Side-chain replacements in a nanobody designed against a YlxR protein

The target is a YlxR domain-containing protein from Corynebacterium.

Target sequence: MSKGMNPVRTCIATHKRFDDAHLLRMVIDPNDHHRILADPGRGLPGRGAWITPELSALEKALQRRAFARAFKTSRKLDAGHVRTYLEARAASPTRECKEDRH

Starting nanobody (VHH) sequence, numbered sequentially along the chain: EVQLVESGGGLVQPGGSLRLSCAASGRISSIIEMAWYRQAPGKGRELVAGIYRDGIIVYADSVKGRFTISRDNAKNTLYLQMNSLRPEDTAVYYCAAVAPPSDSSSSNPYPWELYWGQGTLVTVSS

Structure prediction before any mutation:
């Protein structure tokens, strides 16, 4: 749905800001409100949260309980699906990802 | 690359059923999600149902209980069983697949590659 220039978004794990073209959108699963879904197609409805697409960022988000804050919920959230996406990305040929402070 | 070919669309009366198929070929071992989207005339494209490599299935609220997504891994084919069809289900239905970027993919900064079929028309009308 979004058109035009890429907005800058805050990674929930690191609080650093990136062009959203470099981030993974995530939403609460509309069919299971305890599950976080990766939304690489950006087609899922609902509140989005954004993360650097790295396993290390996922680990930071879990350690800092960033998902509950980002989705503004007291429910326990399962990030296993997001981990599956990030593991699939990590198995691809290496991509250099420069950290950028905006 | 991934190629997706949809089939099974057609004209059906309200209350009827159709089964859509999407045959996937090419770099299919890297696919992490397959999905059906639809686009009605004059409207944006919307997710209908998705199925993930880890077995998670998602449906749009408007189709829950009526549509069933499934996948035959041996045939690399995605299905959408559509029951109790309504006129508002009329749309071009697209198969989509998501994969990690290939190393030689050039200019797209998005971290995932998204592949689309050509679409198959479903018309629900008396």
């Amino acid at each position: 749905m979004s058109k035009g220039m890429n907005p800058v978004r805050t990674c929930i794990a690191t609080h650093k800001r990136f062009d959203d073209a470099h981030l993974l959108r995530m939403v609460i699963d509309p069919n299971d409100h305890h599950r976080i879904l990766a939304d690489p197609g950006r087609g899922l409805p609902g509140r989005g949260a954004w993360i650097t697409p790295e396993l290390s960022a996922l680990e930071k988000a879990l350690q800092r309980r960033a998902f509950a804050r980002a989705f503004k919920t007291s429910r326990k959230l399962d990030a296993g699906h997001v981990r599956t996406y990030l593991e699939a990305r990590a198995a691809s040929p290496t991509r250099e990802c420069k950290e950028d402070r905006h | 690359e991934v190629q997706l070919v949809e089939s099974g669309g057609g004209l059906v009366q309200p209350g009827g059923s159709l089964r859509l198929s999407c045959a996937a070929s090419g770099r299919i071992s890297s696919i992490i999600e397959m999905a059906w989207y639809r686009q009605a005339p004059g409207k944006g494209r919307e997710l209908v149902a998705g199925i993930y490599r880890d077995g998670i299935i998602v449906y749009a609220d408007s189709v829950k209980g009526r549509f069933t997504i499934s996948r035959d891994n041996a045939k690399n084919t995605l299905y959408l069983q559509m029951n109790s069809l309504r006129p508002e289900d009329t749309a071009v239905y697209y198969c989509a697949a998501v994969a990690p970027p290939s190393d030689s993919s050039s200019s797209n900064p998005y971290p995932w590659e998204l592949y689309w079929g050509q679409g198959t028309l479903v018309t629900v009308s008396s």

All structures here are computed, so read every effect on binding as a prediction rather than a measurement.

The first design carries E33D/R53H. In the starting binder, Glu33 of CDR1 hydrogen-bonds to Tyr85 on a target helix, while Arg53 of CDR2 only grazes the target's Ala88. Predicted affinity stays about level, and the start remains the best design so far. The shorter Asp33 loses the hydrogen bond and just brushes target Pro40 and Tyr85, whereas His53 lies against target Thr84 and Tyr85. A gain at one position may offset a loss at the other.

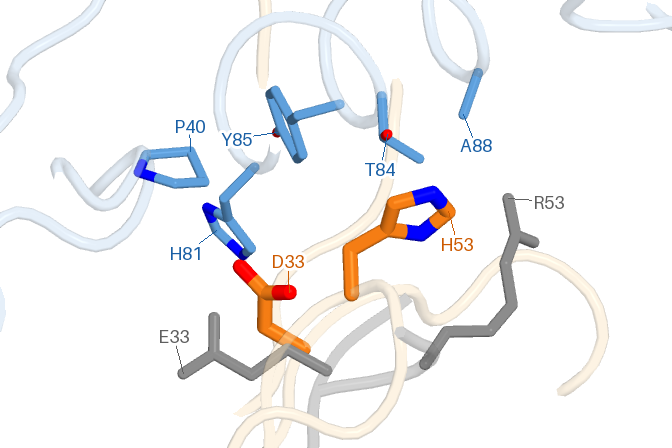
E33D/R53H near target Pro40, Thr84, Tyr85 and Ala88, with old side chains in gray, new ones in orange and target residues in blue. Dashes in these pictures mark polar contacts in a single prediction; a bond that most other predictions lack is treated as absent in the text.

E33W/Y110S changes Glu33, the partner of target Tyr85, together with Tyr110 in CDR3. That tyrosine rests on target Pro40 and Arg42, and hydrogen-bonds to Arg42 and to the backbone of Pro40. The design is predicted to bind about as well as the start and is not kept. Trp33 skims target Gly41 and Tyr85, and Ser110 skims Ala21 and His22. New packing elsewhere may compensate, as binder Tyr52 meets target Leu37, and binder Pro109 and Pro111 meet target His22.

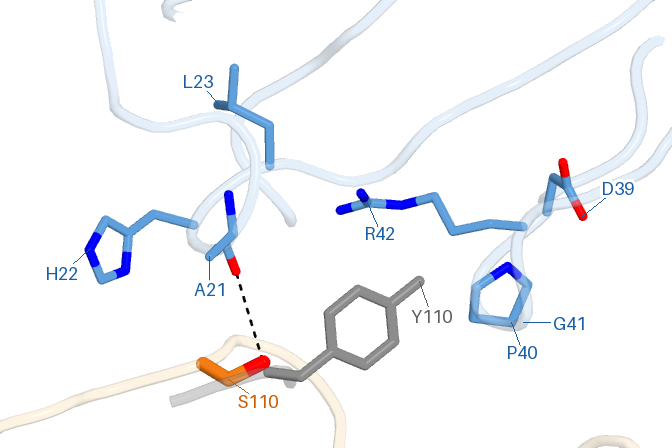
Y110S with target Ala21, His22, Pro40 and Arg42.

In E33A/Y52F, the replacement of Glu33 is paired with one in CDR2, where Tyr52 sits against target His81 and Tyr85. Predicted affinity falls. The model cannot place this binder reliably, so its contacts are unknown. Alanine removes the carboxylate and phenylalanine the hydroxyl from two neighbors of target Tyr85, and either loss, or both, could be responsible.

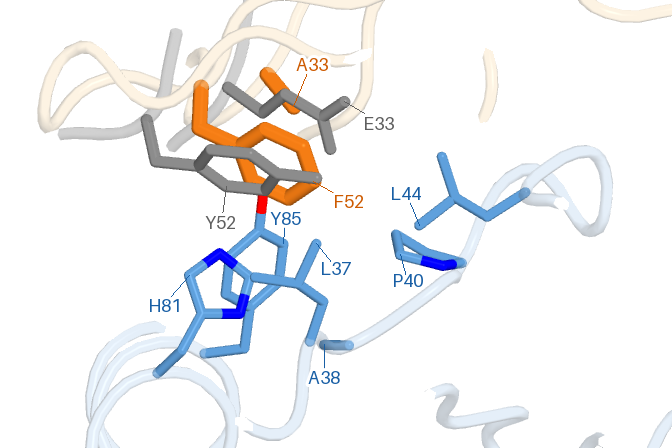
E33A/Y52F with target Leu37, Pro40, Leu44, His81 and Tyr85.

Next comes V58S/Y110W. Val58 in CDR2 touches the target's Pro30, and binder Tyr110 holds the target loop at Pro40 and Arg42. This design is expected to be a weaker binder than the start, and no dependable arrangement of the complex emerges. Serine gives up a nonpolar surface, while tryptophan is bulkier than tyrosine and lacks its hydroxyl. Both are plausible costs, but the pair does not separate them.

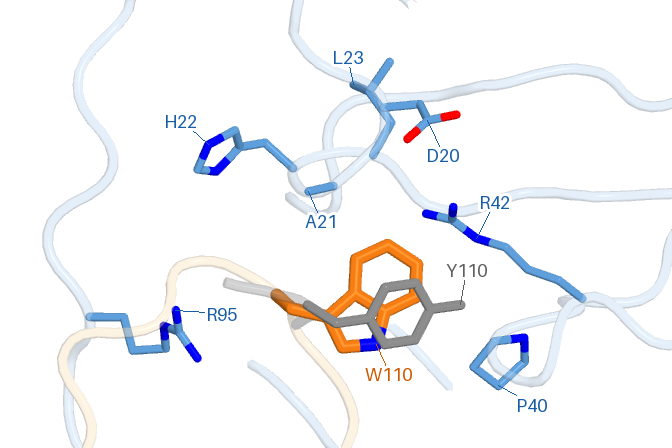
Y110W laid onto the earlier design's pose, near target Ala21, His22, Pro40 and Arg42.

W112Y alters a single CDR3 residue. Trp112 nestles among the target's Leu24, Pro40, Tyr85 and Arg89, bridging a strand, a loop and a helix. With tyrosine there, the nanobody is predicted to bind worse, and its position on the target becomes uncertain. An aromatic ring alone is apparently not enough. The broader double ring of tryptophan is probably needed to span this site.

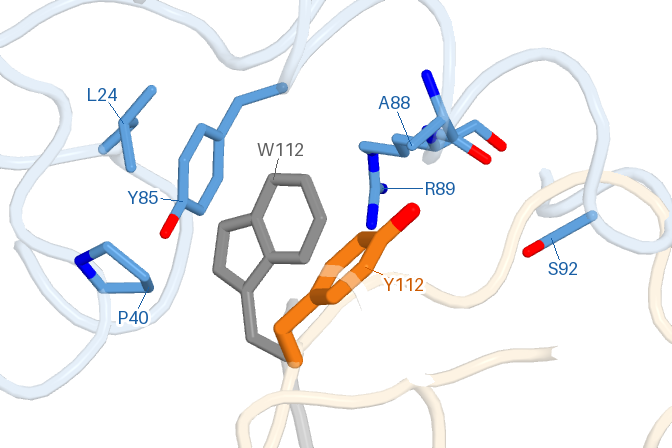
W112Y superimposed on the earlier pose, among target Leu24, Pro40, Tyr85 and Arg89.

Elsewhere in CDR3, D103I replaces an aspartate that makes only glancing contact with target Thr94. There is little change in predicted affinity, so the start is still the best design so far. Ile103 does settle against target Cys97, but that residue lies near the end of the target chain, where an added nonpolar contact may be worth little.

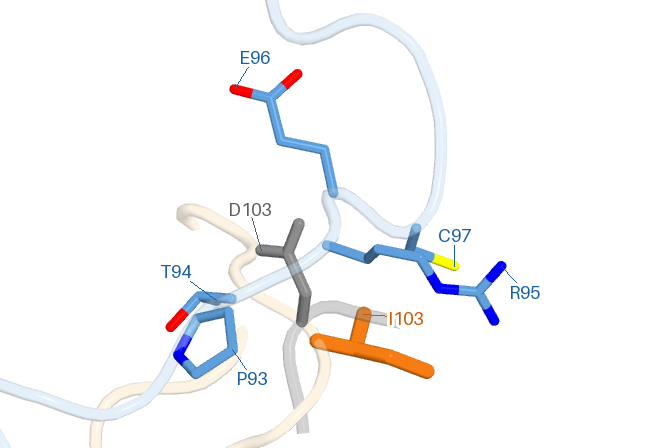
D103I beside the target stretch from Pro93 to Cys97.

V58I adds one carbon to the CDR2 valine that rests on target Pro30. The resulting binder is expected to be neither stronger nor weaker. Ile58 lies against target Leu37 and Leu44 instead of Pro30, which looks like the exchange of one hydrophobic contact for another of similar value. Valine stays.

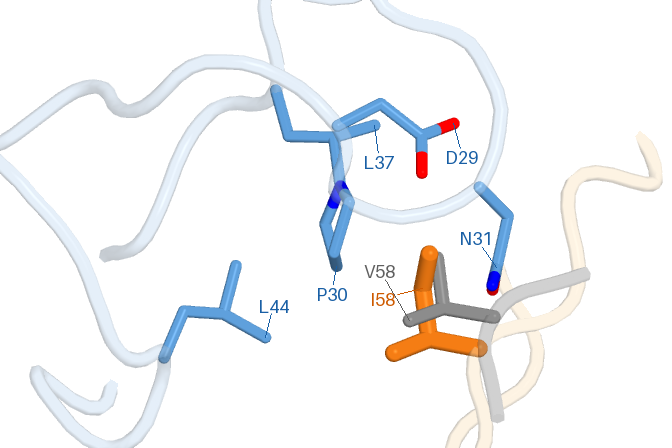
V58I with target Pro30, Asn31, Leu37 and Leu44.

D103S puts a small, neutral side chain in place of the CDR3 aspartate that grazes target Thr94. Predicted affinity holds steady, and the replacement is set aside. Ser103 has no lasting contact with the target. Taken with the isoleucine result, this suggests that the negative charge at binder position 103 neither helps nor hinders much.

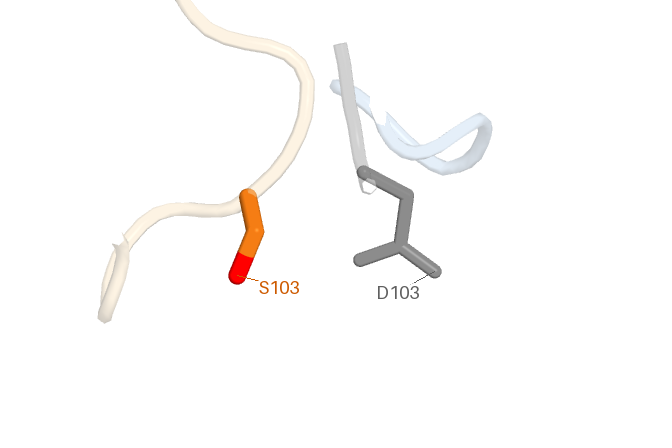
D103S with the old binder laid onto the new pose and no target residue near enough to draw.

P101W/W112M makes two replacements in CDR3. Pro101 leans on target Arg95, and Trp112 fills the space between target Leu24, Pro40, Tyr85 and Arg89. Predicted affinity falls sharply, and the model yields no trustworthy complex. A flexible methionine is probably a poor substitute for the flat tryptophan ring, in line with W112Y. Exchanging a rigid proline for a bulky residue may also disturb the loop, so the loss cannot be assigned to position 112 alone.

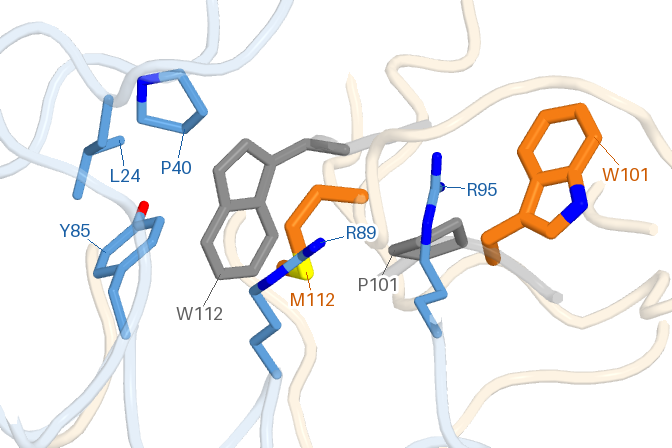
P101W/W112M placed on the earlier pose, with target Leu24, Pro40, Tyr85, Arg89 and Arg95.

P100Y changes the neighboring CDR3 proline, which lies against Ala88 and Arg89 of the target helix. The design is predicted to bind much like the start and is not carried forward. Despite its size, Tyr100 only brushes those two residues. Binder Glu33 loses its hydrogen bond to target Tyr85, and binder Tyr110 lets go of target Pro40. Meanwhile, framework Tyr37 reaches target Gly43 and binder Trp112 reaches target Pro53, so the gains and losses may roughly cancel.

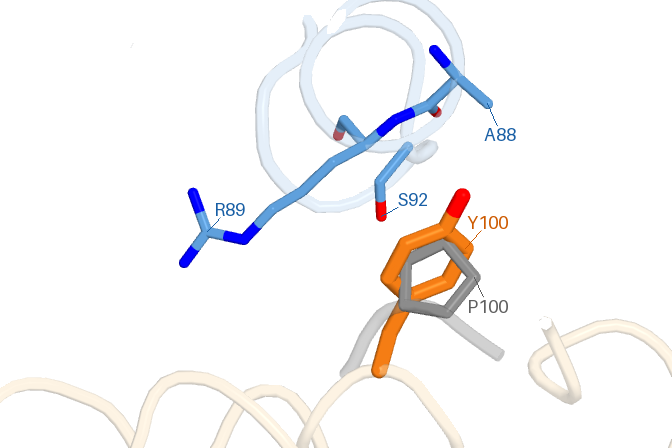
P100Y next to target Ala88, Arg89 and Ser92.

I28T/D103Y combines a replacement in CDR1, where Ile28 has no stable target contact, with another at Asp103, which lightly touches target Thr94. Predicted affinity rises, and this becomes the best design so far. Thr28 also makes no stable contact, while Tyr103 lies against target Arg95 and Cys97. Binder Pro109 gains contact with target His22, and binder Tyr110 loses its packing against target Pro40. The tyrosine ring may cover surface that isoleucine and serine could not, but neither replacement is tested alone, and an indirect effect of Thr28 is possible. Both are carried forward.

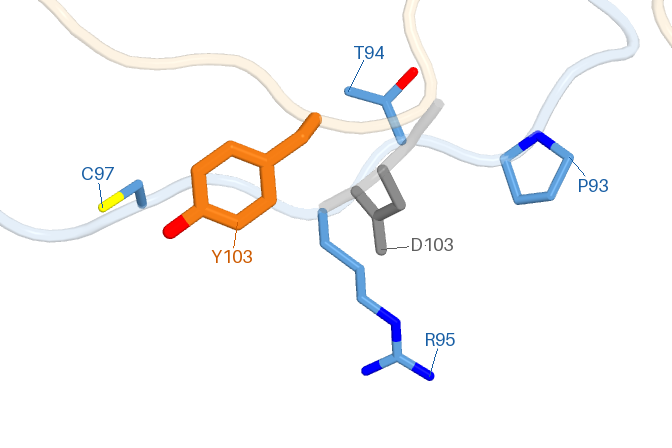
D103Y with target Pro93, Thr94, Arg95 and Cys97.

On that background, D54G removes the side chain of a CDR2 aspartate that now just skims target His81 and Thr84. The nanobody is predicted to bind far better, and Gly54 joins the best design so far. The glycine has no steady contact of its own, but other binder residues shift. Glu33 gains packing against target Pro40, Tyr37 meets target Gly43, and Tyr52 trades target His81 for Leu44. Glycine allows backbone shapes that other residues resist, which may let CDR2 settle more comfortably. Shedding a charge that had no good partner could also help.

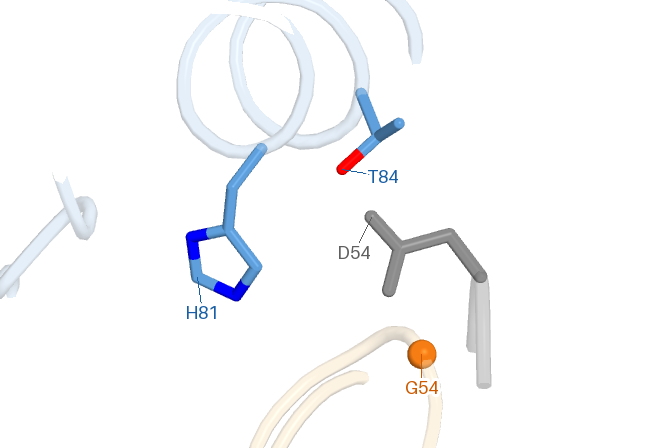
D54G opposite target His81 and Thr84.

I32L moves the branch point of a CDR1 side chain without changing its size. In the best design so far, Ile32 rests on target Tyr85. The leucine version is expected to be a stronger binder and is kept. Leu32 covers both Tyr85 and Ala88 of the target, and binder Tyr110 picks up a hydrogen bond to target Arg42. Leucine branches farther from the backbone, a shape that seems to fit this face of the helix better.

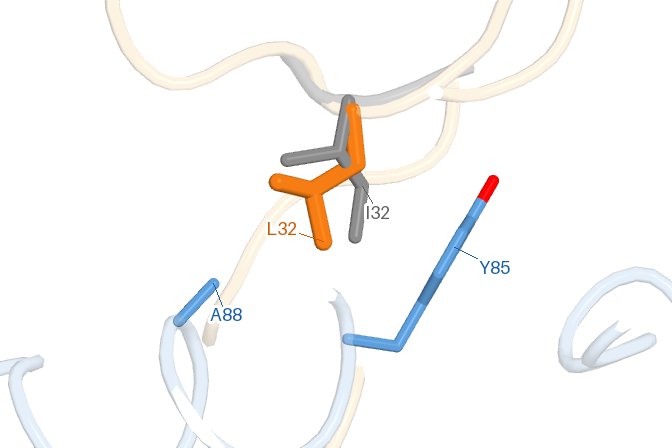
I32L against target Tyr85 and Ala88.

E33W now appears on its own. At this stage, binder Glu33 lies against target Pro40 and Tyr85 and hydrogen-bonds to the latter. Predicted affinity falls steeply. Trp33 abandons both partners for target Leu44. Binder Tyr37 and Tyr52 exchange their packing on target Gly43 and Leu44 for hydrogen bonds to the target backbone at Gly41 and Ala38, and binder Arg53 loses a backbone hydrogen bond with target His81. The large ring probably forces a poorer arrangement. Since it was tolerated alongside Y110S in the starting binder, its cost appears to depend on the surrounding sequence.

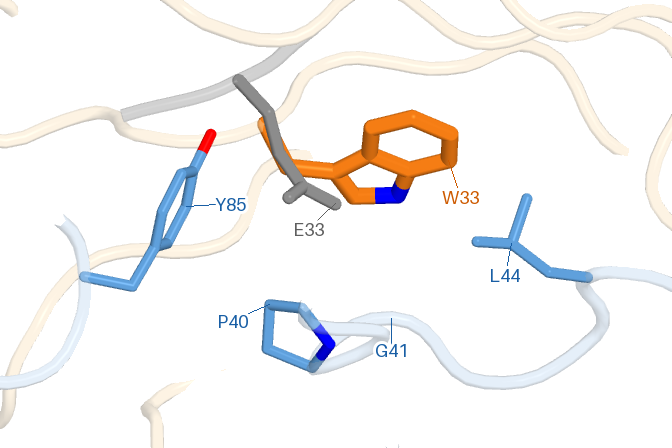
E33W among target Pro40, Gly41, Leu44 and Tyr85.

E33I puts a compact nonpolar residue in place of the same glutamate, beside target Pro40 and Tyr85. This design is predicted to bind far worse than the best design so far. Ile33 keeps the packing against both residues but cannot make the hydrogen bond. Others vanish too, between binder Ile57, Pro101 and Tyr110 and target Asn31, Ser92 and Pro40, respectively. In this background, packing alone seems insufficient, and the glutamate may help keep the wider interface aligned.

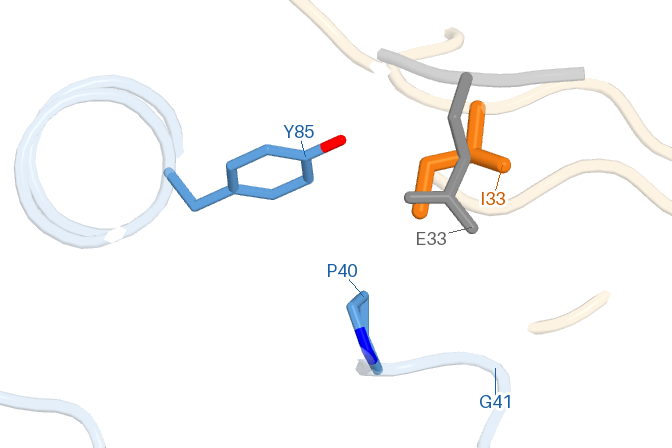
E33I with target Pro40, Gly41 and Tyr85.

N108S shortens a CDR3 asparagine that has no persistent contact with the target. Predicted affinity is essentially unchanged, and Asn108 stays. Serine finds no partner either, as one might expect of a swap between small polar residues outside the contact surface. Binder Tyr103 gains contact with target Thr94, while binder Pro109 parts from target His22.

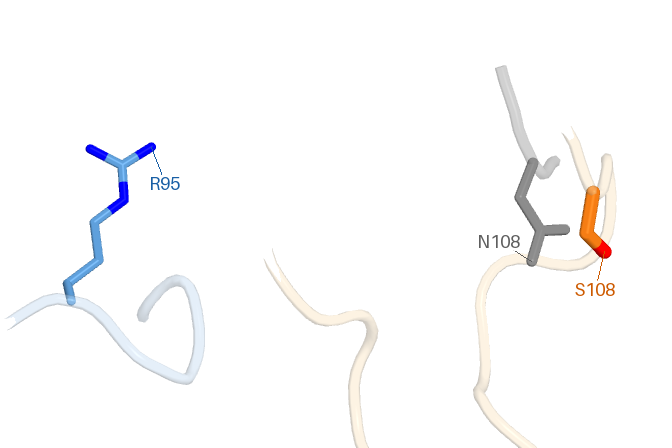
N108S with target Arg95.

Y103L replaces the CDR3 tyrosine, which in the current model only brushes target Thr94 and Arg95. The two versions are predicted to bind about equally well, so tyrosine is retained. Leu103 makes faint contact with target Pro93. The aromatic ring appears dispensable at this stage, another reason for caution in crediting it with the earlier gain from I28T/D103Y.

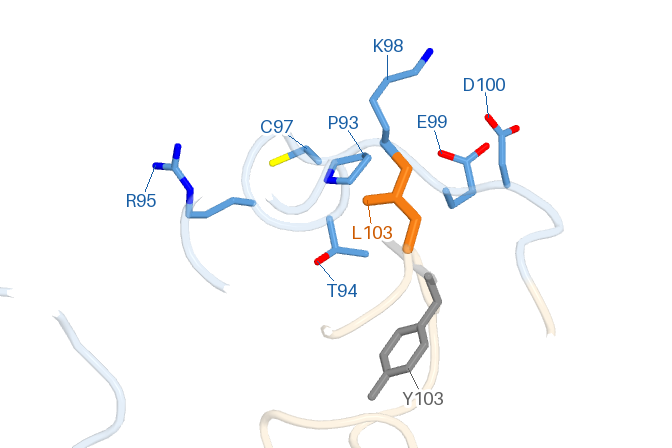
Y103L beside target Pro93, Thr94, Arg95 and Cys97.

L32F enlarges the CDR1 residue that covers target Tyr85 and Ala88. A weaker binder is expected, and leucine stays. Phe32 touches the same two residues, but binder Glu33 now sits close to the like charge of target Asp39. Binder Pro101 loses its backbone hydrogen bond to target Ser92, and binder Tyr110 loses both its packing on target Ala21 and its hydrogen bond to Pro40. The bigger ring may nudge the nanobody out of its favored position.

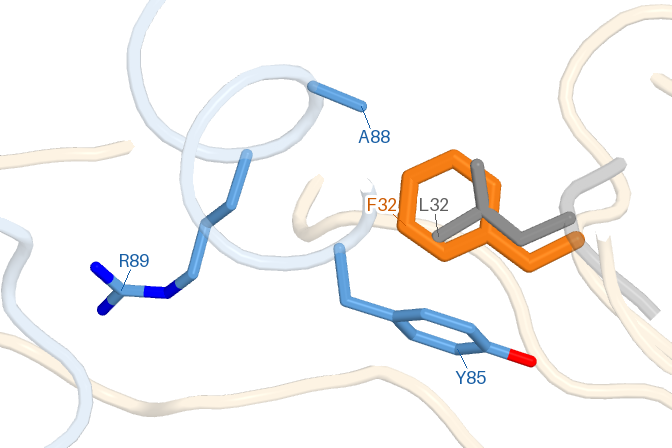
L32F with target Tyr85, Ala88 and Arg89.

The best design overall carries I28T/I32L/D54G/D103Y. It is predicted to bind far better than the start, and its interface is modeled with confidence.

Final sequence: EVQLVESGGGLVQPGGSLRLSCAASGRTSSILEMAWYRQAPGKGRELVAGIYRGGIIVYADSVKGRFTISRDNAKNTLYLQMNSLRPEDTAVYYCAAVAPPSYSSSSNPYPWELYWGQGTLVTVSS

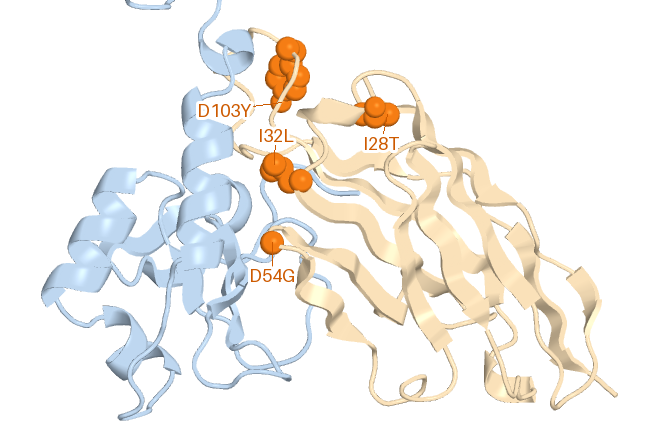
The whole final complex, with the target in pale blue, the binder in pale orange and the side chains that differ from the start as orange spheres.

The predictions favor a binder that holds both the target helix around Tyr85 and the target loop from Pro40 to Leu44. Tryptophan at binder position 112 bridges the two. Position 32 does best with leucine, ahead of isoleucine and phenylalanine, against target Tyr85 and Ala88. Position 33 favors glutamate, which touches target Pro40 and hydrogen-bonds to Tyr85, although some variants of the starting binder lose that bond at no net cost. At position 54, glycine is strongly preferred to aspartate, apparently for what it lets other residues do.

Around this core, the final model places binder Tyr110 on target Ala21, Pro40 and Arg42, though no design isolates its contribution. The nonpolar Leu47, Ile56 and Val58 of the binder cover target Pro30, Leu37 and Leu44 between them, and isoleucine serves as well as valine at 58 in the starting binder. Thr28 and Tyr103 are favored as a pair, while single replacements at 100, 103 and 108 make little difference. The predictions argue against shrinking Trp112, putting phenylalanine at 32, or giving position 33 a hydrophobic side chain in the final interface, and they also disfavor the pairs E33A/Y52F and V58S/Y110W.